Designing a minibinder against a YlxR domain protein

Arginine is the signature residue of this site, recurring in its strands, loops and a helix. Its side chain offers a positive charge, hydrogen bond donors and a long stem to pack against. The target is a YlxR domain-containing protein from Propionibacteriaceae, possibly one domain of it, and the binder has 92 residues. Every structure here is a computed model, and every outcome a prediction drawn from such models.

Target sequence: MNPQRTCIGCRAVDDQTTLVRLVRQGVTVVDGTSPRLPGRGAYVHSHCLELAERRHAIRRAFGPGAELDPAARSVILRSGS

Starting binder: MKKEIEKYFVKLLKGIVSGYDEVKQLPLFDLAVEIAEYESGEIVEFSDKNREKAKKIIEKVFEKAFKKDYDIKIEWDKDDENFIVYLKRKKQ

Backbone model:
Amino acid sequence: MNPQRTCIGCRAVDDQTTLVRLVRQGVTVVDGTSPRLPGRGAYVHSHCLELAERRHAIRRAFGPGAELDPAARSVILRSGS
Amino acid sequence: MKKEIEKYFVKLLKGIVSGYDEVKQLPLFDLAVEIAEYESGEIVEFSDKNREKAKKIIEKVFEKAFKKDYDIKIEWDKDDENFIVYLKRKKQ
């Protein structure tokens, strides 16, 4: 199965395997890609994370008050380099 | 929905699906929130209890953008807890 998702940063359609799956846990958004965490998923290329933040896409996907975990953010940004 | 805002999002959506005959599984809650925030000028949250309101916003823009050339189906994906749209280009 090759489900496709849209990156919330650049809005390009891509294979889910090329995307980081973000999931909200409480008020914190974390990387729920591997292992796959349950809940609402939003997908982003690692290299699009800062664009997604500038567009407020994480807050829109998960509601006001939802913030990306700083540790997860750092790991994702290093992966996208 | 004001016509200028509708035109903006119609153009945006057409750019996203340009070059595809079939598009599946767009994560649509952030789109619904974005549209509502442009309309109101305020931060908007949709929850599970107003899911149908978000769906109506999405449907209006997708119908305007694609109904002429595509069959449109919007469903709730419980695995991702988000709306998914299926677009399939109509036979000519």
């Amino acid at each position: 199965m090759n489900p496709q998702r849209t990156c919330i940063g650049c809005r390009a359609v891509d294979d889910q395997t090329t995307l980081v799956r973000l999931v909200r846990q409480g008020v914190t958004v974390v990387d729920g890609t591997s292992p796959r965490l349950p809940g609402r998923g939003a997908y982003v290329h690692s290299h699009c994370l800062e664009l997604a933040e500038r567009r407020h896409a994480i807050r829109r996907a998960f509601g006001p008050g939802a913030e990306l975990d700083p540790a997860a953010r750092s790991v994702i940004l290093r992966s996208g380099s | 929905m004001k016509k200028e805002i509708e035109k903006y999002f119609v153009k945006l959506l057409k750019g996203i699906v340009s070059g595809y005959d079939e598009v599946k599984q767009l994560p649509l809650f952030d789109l619904a929130v974005e549209i509502a925030e442009y309309e109101s000028g305020e931060i908007v949250e949709f929850s599970d209890k107003n899911r149908e309101k978000a769906k109506k916003i999405i449907e209006k823009v997708f119908e305007k953008a694609f109904k002429k050339d595509y069959d449109i189906k919007i469903e709730w994906d419980k695995d991702d807890e988000n709306f998914i749209v299926y677009l399939k280009r109509k036979k000519q």

Each mutant changes the binder and is compared with the reference, the best design so far.

The first mutant changes isoleucine 16 to phenylalanine and glutamate 37 to arginine, and its engagement with the target likely fades. In the reference, Ile16 in the first helix rests against target Arg11, and Glu37 in the second forms a salt bridge with target Arg60. The mutant cannot be placed reliably, so its contacts are unknown. Charge repulsion is plausible, but neither change is tested alone.

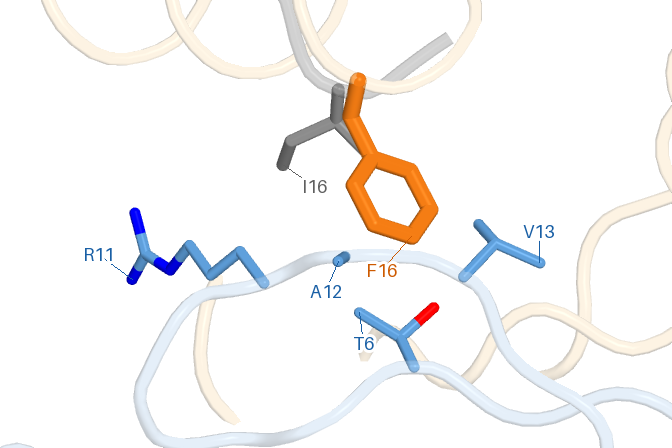
Isoleucine 16 to phenylalanine, overlaid on the earlier pose near target Thr6, Arg11 and Val13, with the old side chain gray, the new one orange and target residues blue. Throughout, dashed lines are the polar contacts of just the one model drawn; only those that persist from model to model count as bonds in the text.

With leucine 26 to glycine, predicted affinity is greatly improved. The leucine, in a loop, only grazes target Thr6 and Val13. Glycine hydrogen bonds through its backbone to Thr6, including to that residue's backbone, while binder Val23 gains contact with target Val13 and binder Pro27 with target Tyr43. Removing the side chain probably lets the two main chains meet. This mutant becomes the reference.

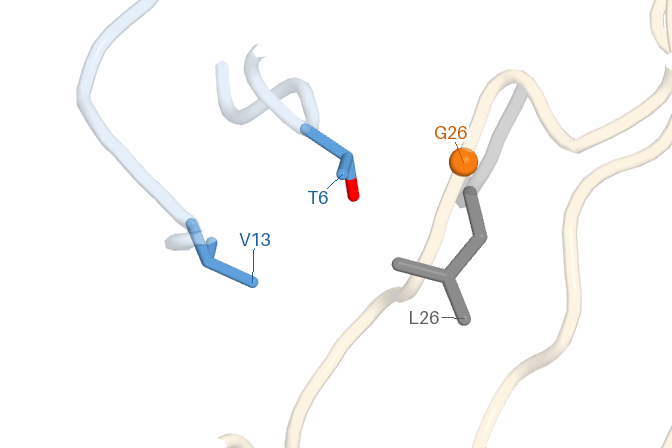
Leucine 26 to glycine, beside target Thr6 and Val13.

Changing glutamate 37 to alanine and tyrosine 86 to phenylalanine pushes predicted binding sharply downward. Glu37 now pairs with both Arg59 and Arg60 of the target, whereas alanine makes no lasting contact. Tyr86, in the third strand, merely brushes target Asn2, and phenylalanine loses that touch. The missing salt bridges are the likelier cause, though the changes come together.

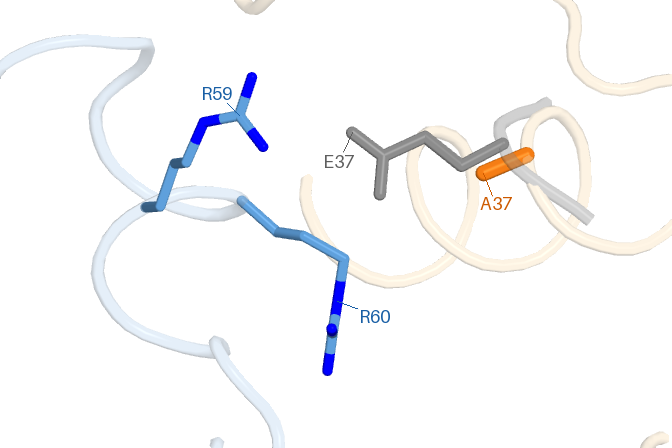
Glutamate 37 to alanine, beside target Arg59 and Arg60.

When leucine 31 to glutamine is introduced, modelled binding is greatly weakened. Both side chains lie against target Arg11 from the second helix, so the contacts do not explain the loss. A polar amide may be poorly suited to a place where leucine supports the binder's own packing.

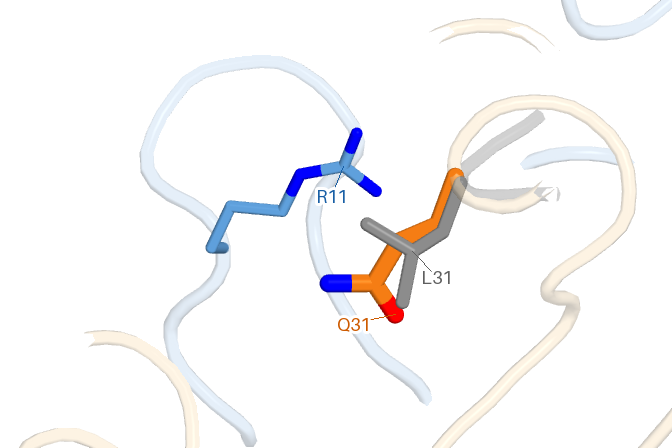
Leucine 31 to glutamine, beside target Arg11.

For phenylalanine 29 to tryptophan, the predicted outcome is a gain of affinity. This second-helix position leans on target Arg40 before and after. The larger indole ring presumably covers more of the arginine and offers a better face for its positive charge. Trp29 joins the reference.

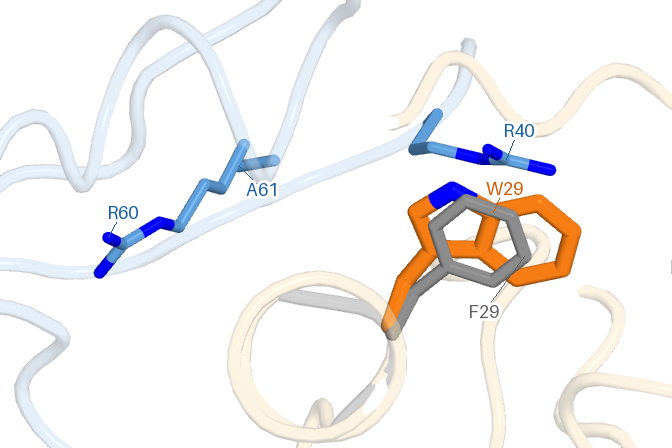
Phenylalanine 29 to tryptophan, with target Arg40, Arg60 and Ala61.

With glutamate 37 to serine and aspartate 79 to threonine, engagement with the target likely fades badly. Serine, short and neutral, loses the salt bridges to target Arg59 and Arg60. In the loop at 79, salt bridges to target Arg5 and Arg36 give way to a backbone hydrogen bond with target Arg21. Two negative charges leave at once, and this mutant cannot divide the cost between them.

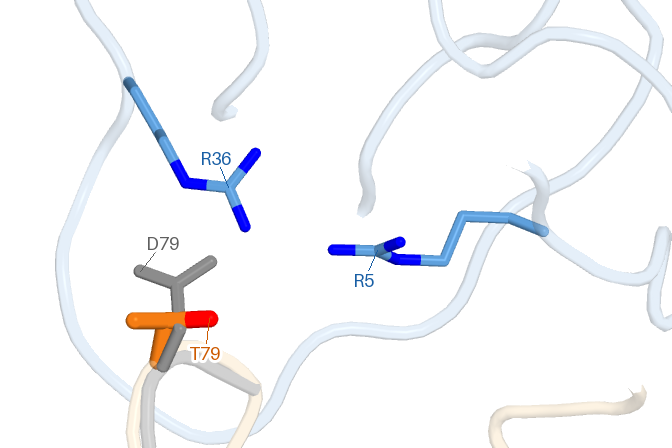
Aspartate 79 to threonine, beside target Arg5 and Arg36.

For proline 27 to asparagine, predicted affinity is severely compromised. The loop proline sits against target Arg5 and Tyr43. Asparagine keeps both contacts and adds a hydrogen bond to the backbone of target Thr6, though binder Val23 leaves target Val13. Proline's rigid ring may hold the loop in a shape that an extra bond cannot replace.

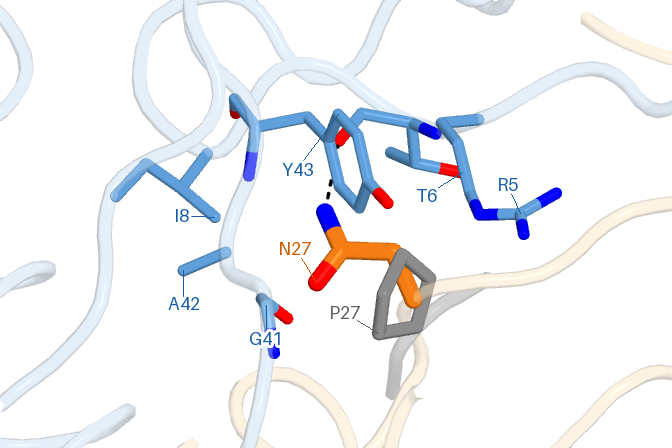
Proline 27 to asparagine, with target Arg5, Thr6 and Tyr43.

Changing aspartate 79 to serine moves predicted binding essentially nowhere. Salt bridges to target Arg5 and Arg36 are replaced by backbone hydrogen bonds to target Arg21 and Arg36. This charge appears dispensable, which suggests that position 37 mattered more in the earlier pair, although serine is not threonine. The reference keeps Asp79.

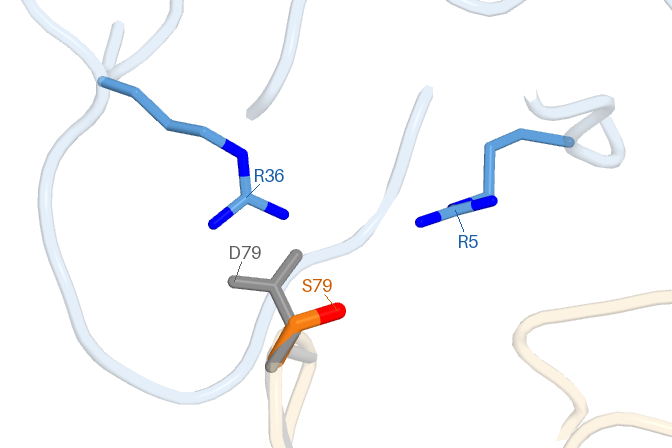
Aspartate 79 to serine, beside target Arg5 and Arg36.

When lysine 24 to glutamine and glutamine 25 to valine enter the first strand, modelled binding is improved. Lys24 bonds through its backbone to target Gln4 but holds a positive charge near target Arg5. Glutamine keeps that bond, adds packing and hydrogen bonding with Gln4, and hydrogen bonds to Arg5. Position 25 only skims the target either way. Relief of repulsion is a reasonable inference, but valine, which favors strands, may also contribute. Both changes are carried forward.

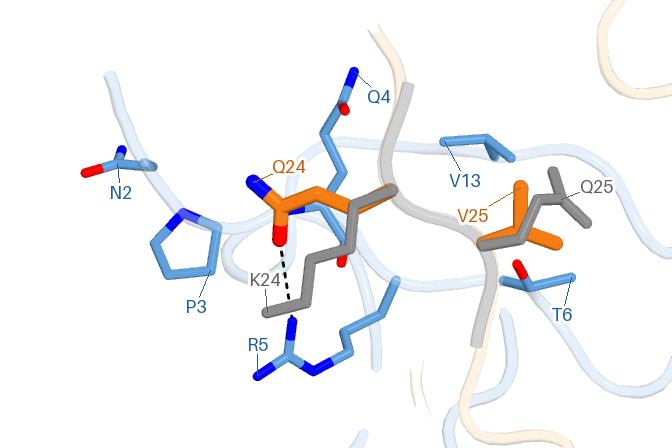
Lysine 24 to glutamine and glutamine 25 to valine, with target Gln4, Arg5, Thr6 and Val13.

For aspartate 77 to glutamate together with aspartate 80 to asparagine, the prediction is no real change in affinity. Position 77, in the second strand, keeps its salt bridge to target Arg5. In the loop, Asp80 pairs with target Arg5, Arg21 and Arg36. Asparagine gives up those salt bridges but hydrogen bonds to Arg21 and Arg36 and stays attached to target Gly41 and Tyr43, which may compensate. Neither change is kept.

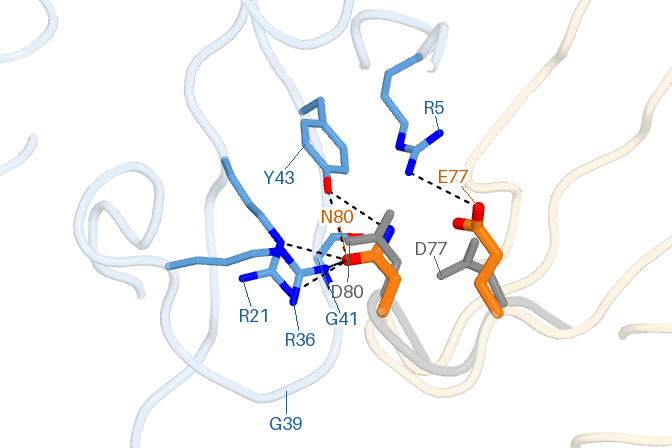
Aspartate 80 to asparagine and aspartate 77 to glutamate, with target Arg5, Arg21, Arg36, Gly41 and Tyr43.

The glutamate 37 to tyrosine mutant likely engages the target more weakly. Tyrosine finds no stable partner in place of target Arg59 and Arg60, and binder Trp29, Ile43 and Glu45 lose their packing contacts too. Here position 37 changes alone, supporting the inference that this arginine pair favors a negative charge.

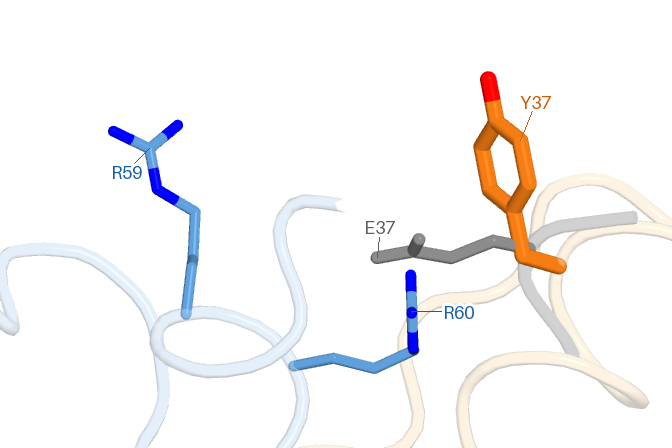
Glutamate 37 to tyrosine, beside target Arg59 and Arg60.

With glutamine 24 to phenylalanine and glycine 26 to phenylalanine, predicted affinity is heavily compromised. Phe24 hardly reaches the target and loses the hydrogen bonds to its Gln4 and Arg5. Phe26 presses on target Arg5 and Thr6 but loses the backbone bonds to Thr6. Bulk seems a poor substitute for close polar pairing, though either ring could be responsible.

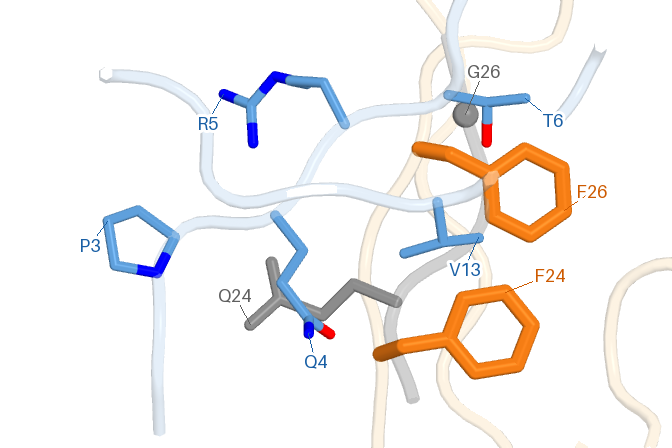
Glutamine 24 and glycine 26 each to phenylalanine, with target Gln4, Arg5, Thr6 and Val13.

Changing proline 27 to valine drives predicted binding far downward. Valine touches target Ala42 and Tyr43 but no longer Arg5, and binder Ile84 also loses contact with that arginine. Since polar and nonpolar replacements both fare poorly, proline's shape probably matters more than simple hydrophobicity.

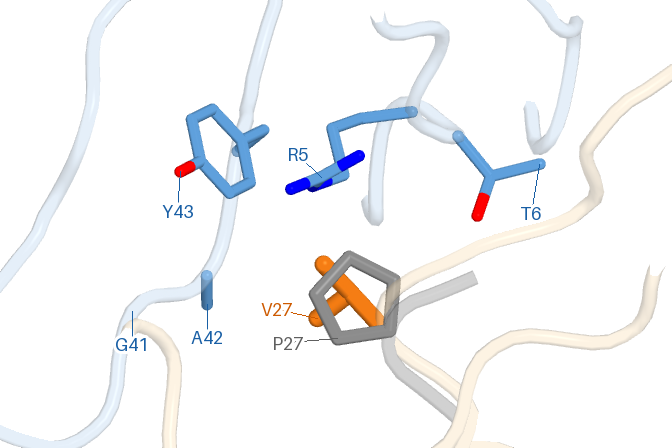
Proline 27 to valine, with target Arg5, Ala42 and Tyr43.

When isoleucine 43 to proline is introduced, modelled binding is left essentially unchanged. The loop isoleucine rests on target Arg59, which proline only just reaches, while binder Glu34 gains a salt bridge to target Arg55. The packing may be minor, or the new bridge may offset its loss. Ile43 stays.

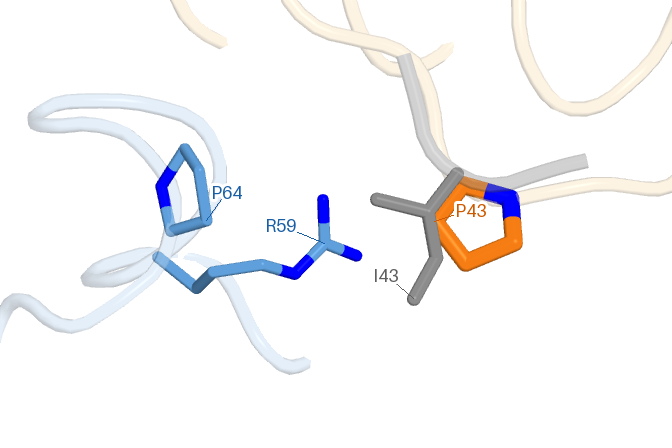
Isoleucine 43 to proline, beside target Arg59 and Pro64.

For isoleucine 16 to valine, the predicted outcome is about the same affinity. Both branched side chains meet target Arg11, so isoleucine's extra carbon appears unnecessary. The reference stands.

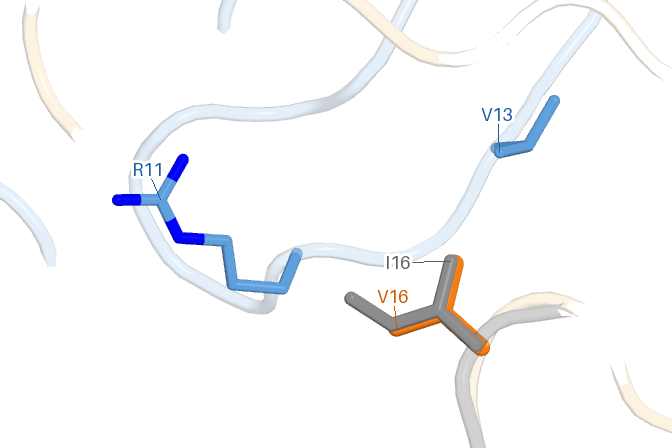
Isoleucine 16 to valine, beside target Arg11 and Val13.

With isoleucine 43 to phenylalanine, engagement with the target likely remains steady. The ring keeps the contact with target Arg59 and extends to target Pro64. With neither less nor more packing making a difference, this position looks tolerant, and the reference is unchanged.

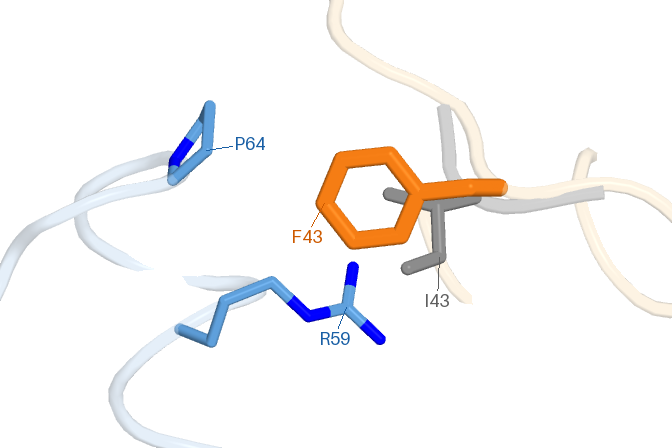
Isoleucine 43 to phenylalanine, beside target Arg59 and Pro64.

For glycine 26 to leucine, predicted affinity is strongly compromised. Leucine keeps the bond between its backbone and that of target Thr6 but loses the other hydrogen bond to Thr6. It lies against target Arg5 and Tyr43, and binder Pro27 loses both. A side chain here apparently crowds out its neighbor, consistent with the poor showing of the Phe26 mutant.

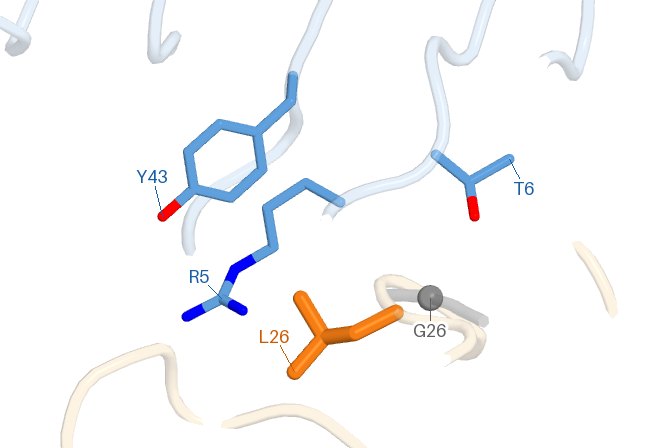
Glycine 26 to leucine, with target Arg5, Thr6 and Tyr43.

The best design overall carries Gln24, Val25, Gly26 and Trp29. It is predicted to bind far better than the start, with a confidently modelled interface.

Final binder: MKKEIEKYFVKLLKGIVSGYDEVQVGPLWDLAVEIAEYESGEIVEFSDKNREKAKKIIEKVFEKAFKKDYDIKIEWDKDDENFIVYLKRKKQ

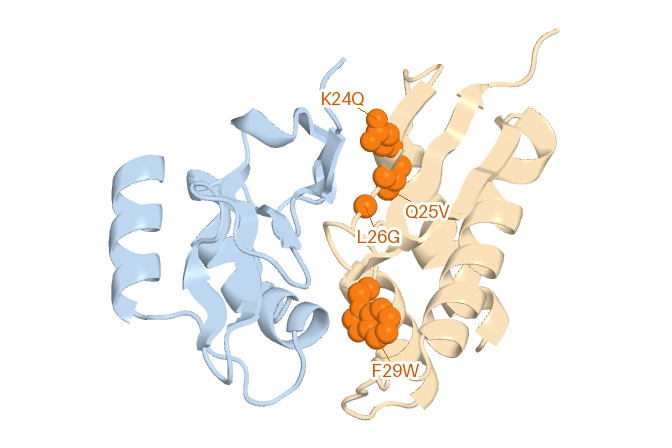
The final complex, with the target pale blue, the binder pale orange and side chains that differ from the start as orange spheres.

The predictions favor a binder that runs close along target Gln4, Arg5 and Thr6, with glycine at binder position 26 for backbone pairing, proline at 27 against target Arg5 and Tyr43, and glutamine at 24, tested together with valine at 25. In the second helix, they favor tryptophan at 29 on target Arg40, leucine at 31, and glutamate at 37 facing target Arg59 and Arg60. Binder Glu34, Asp48, Asp77 and Asp80 supply further salt bridges, although not every acid is needed: serine at 79 is tolerated, as is asparagine at 80 alongside glutamate at 77. Position 43 accepts varied nonpolar shapes, and 16 accepts valine. The models argue against bulk at 26, replacing the proline at 27, a polar amide at 31, and giving up the negative charge at 37.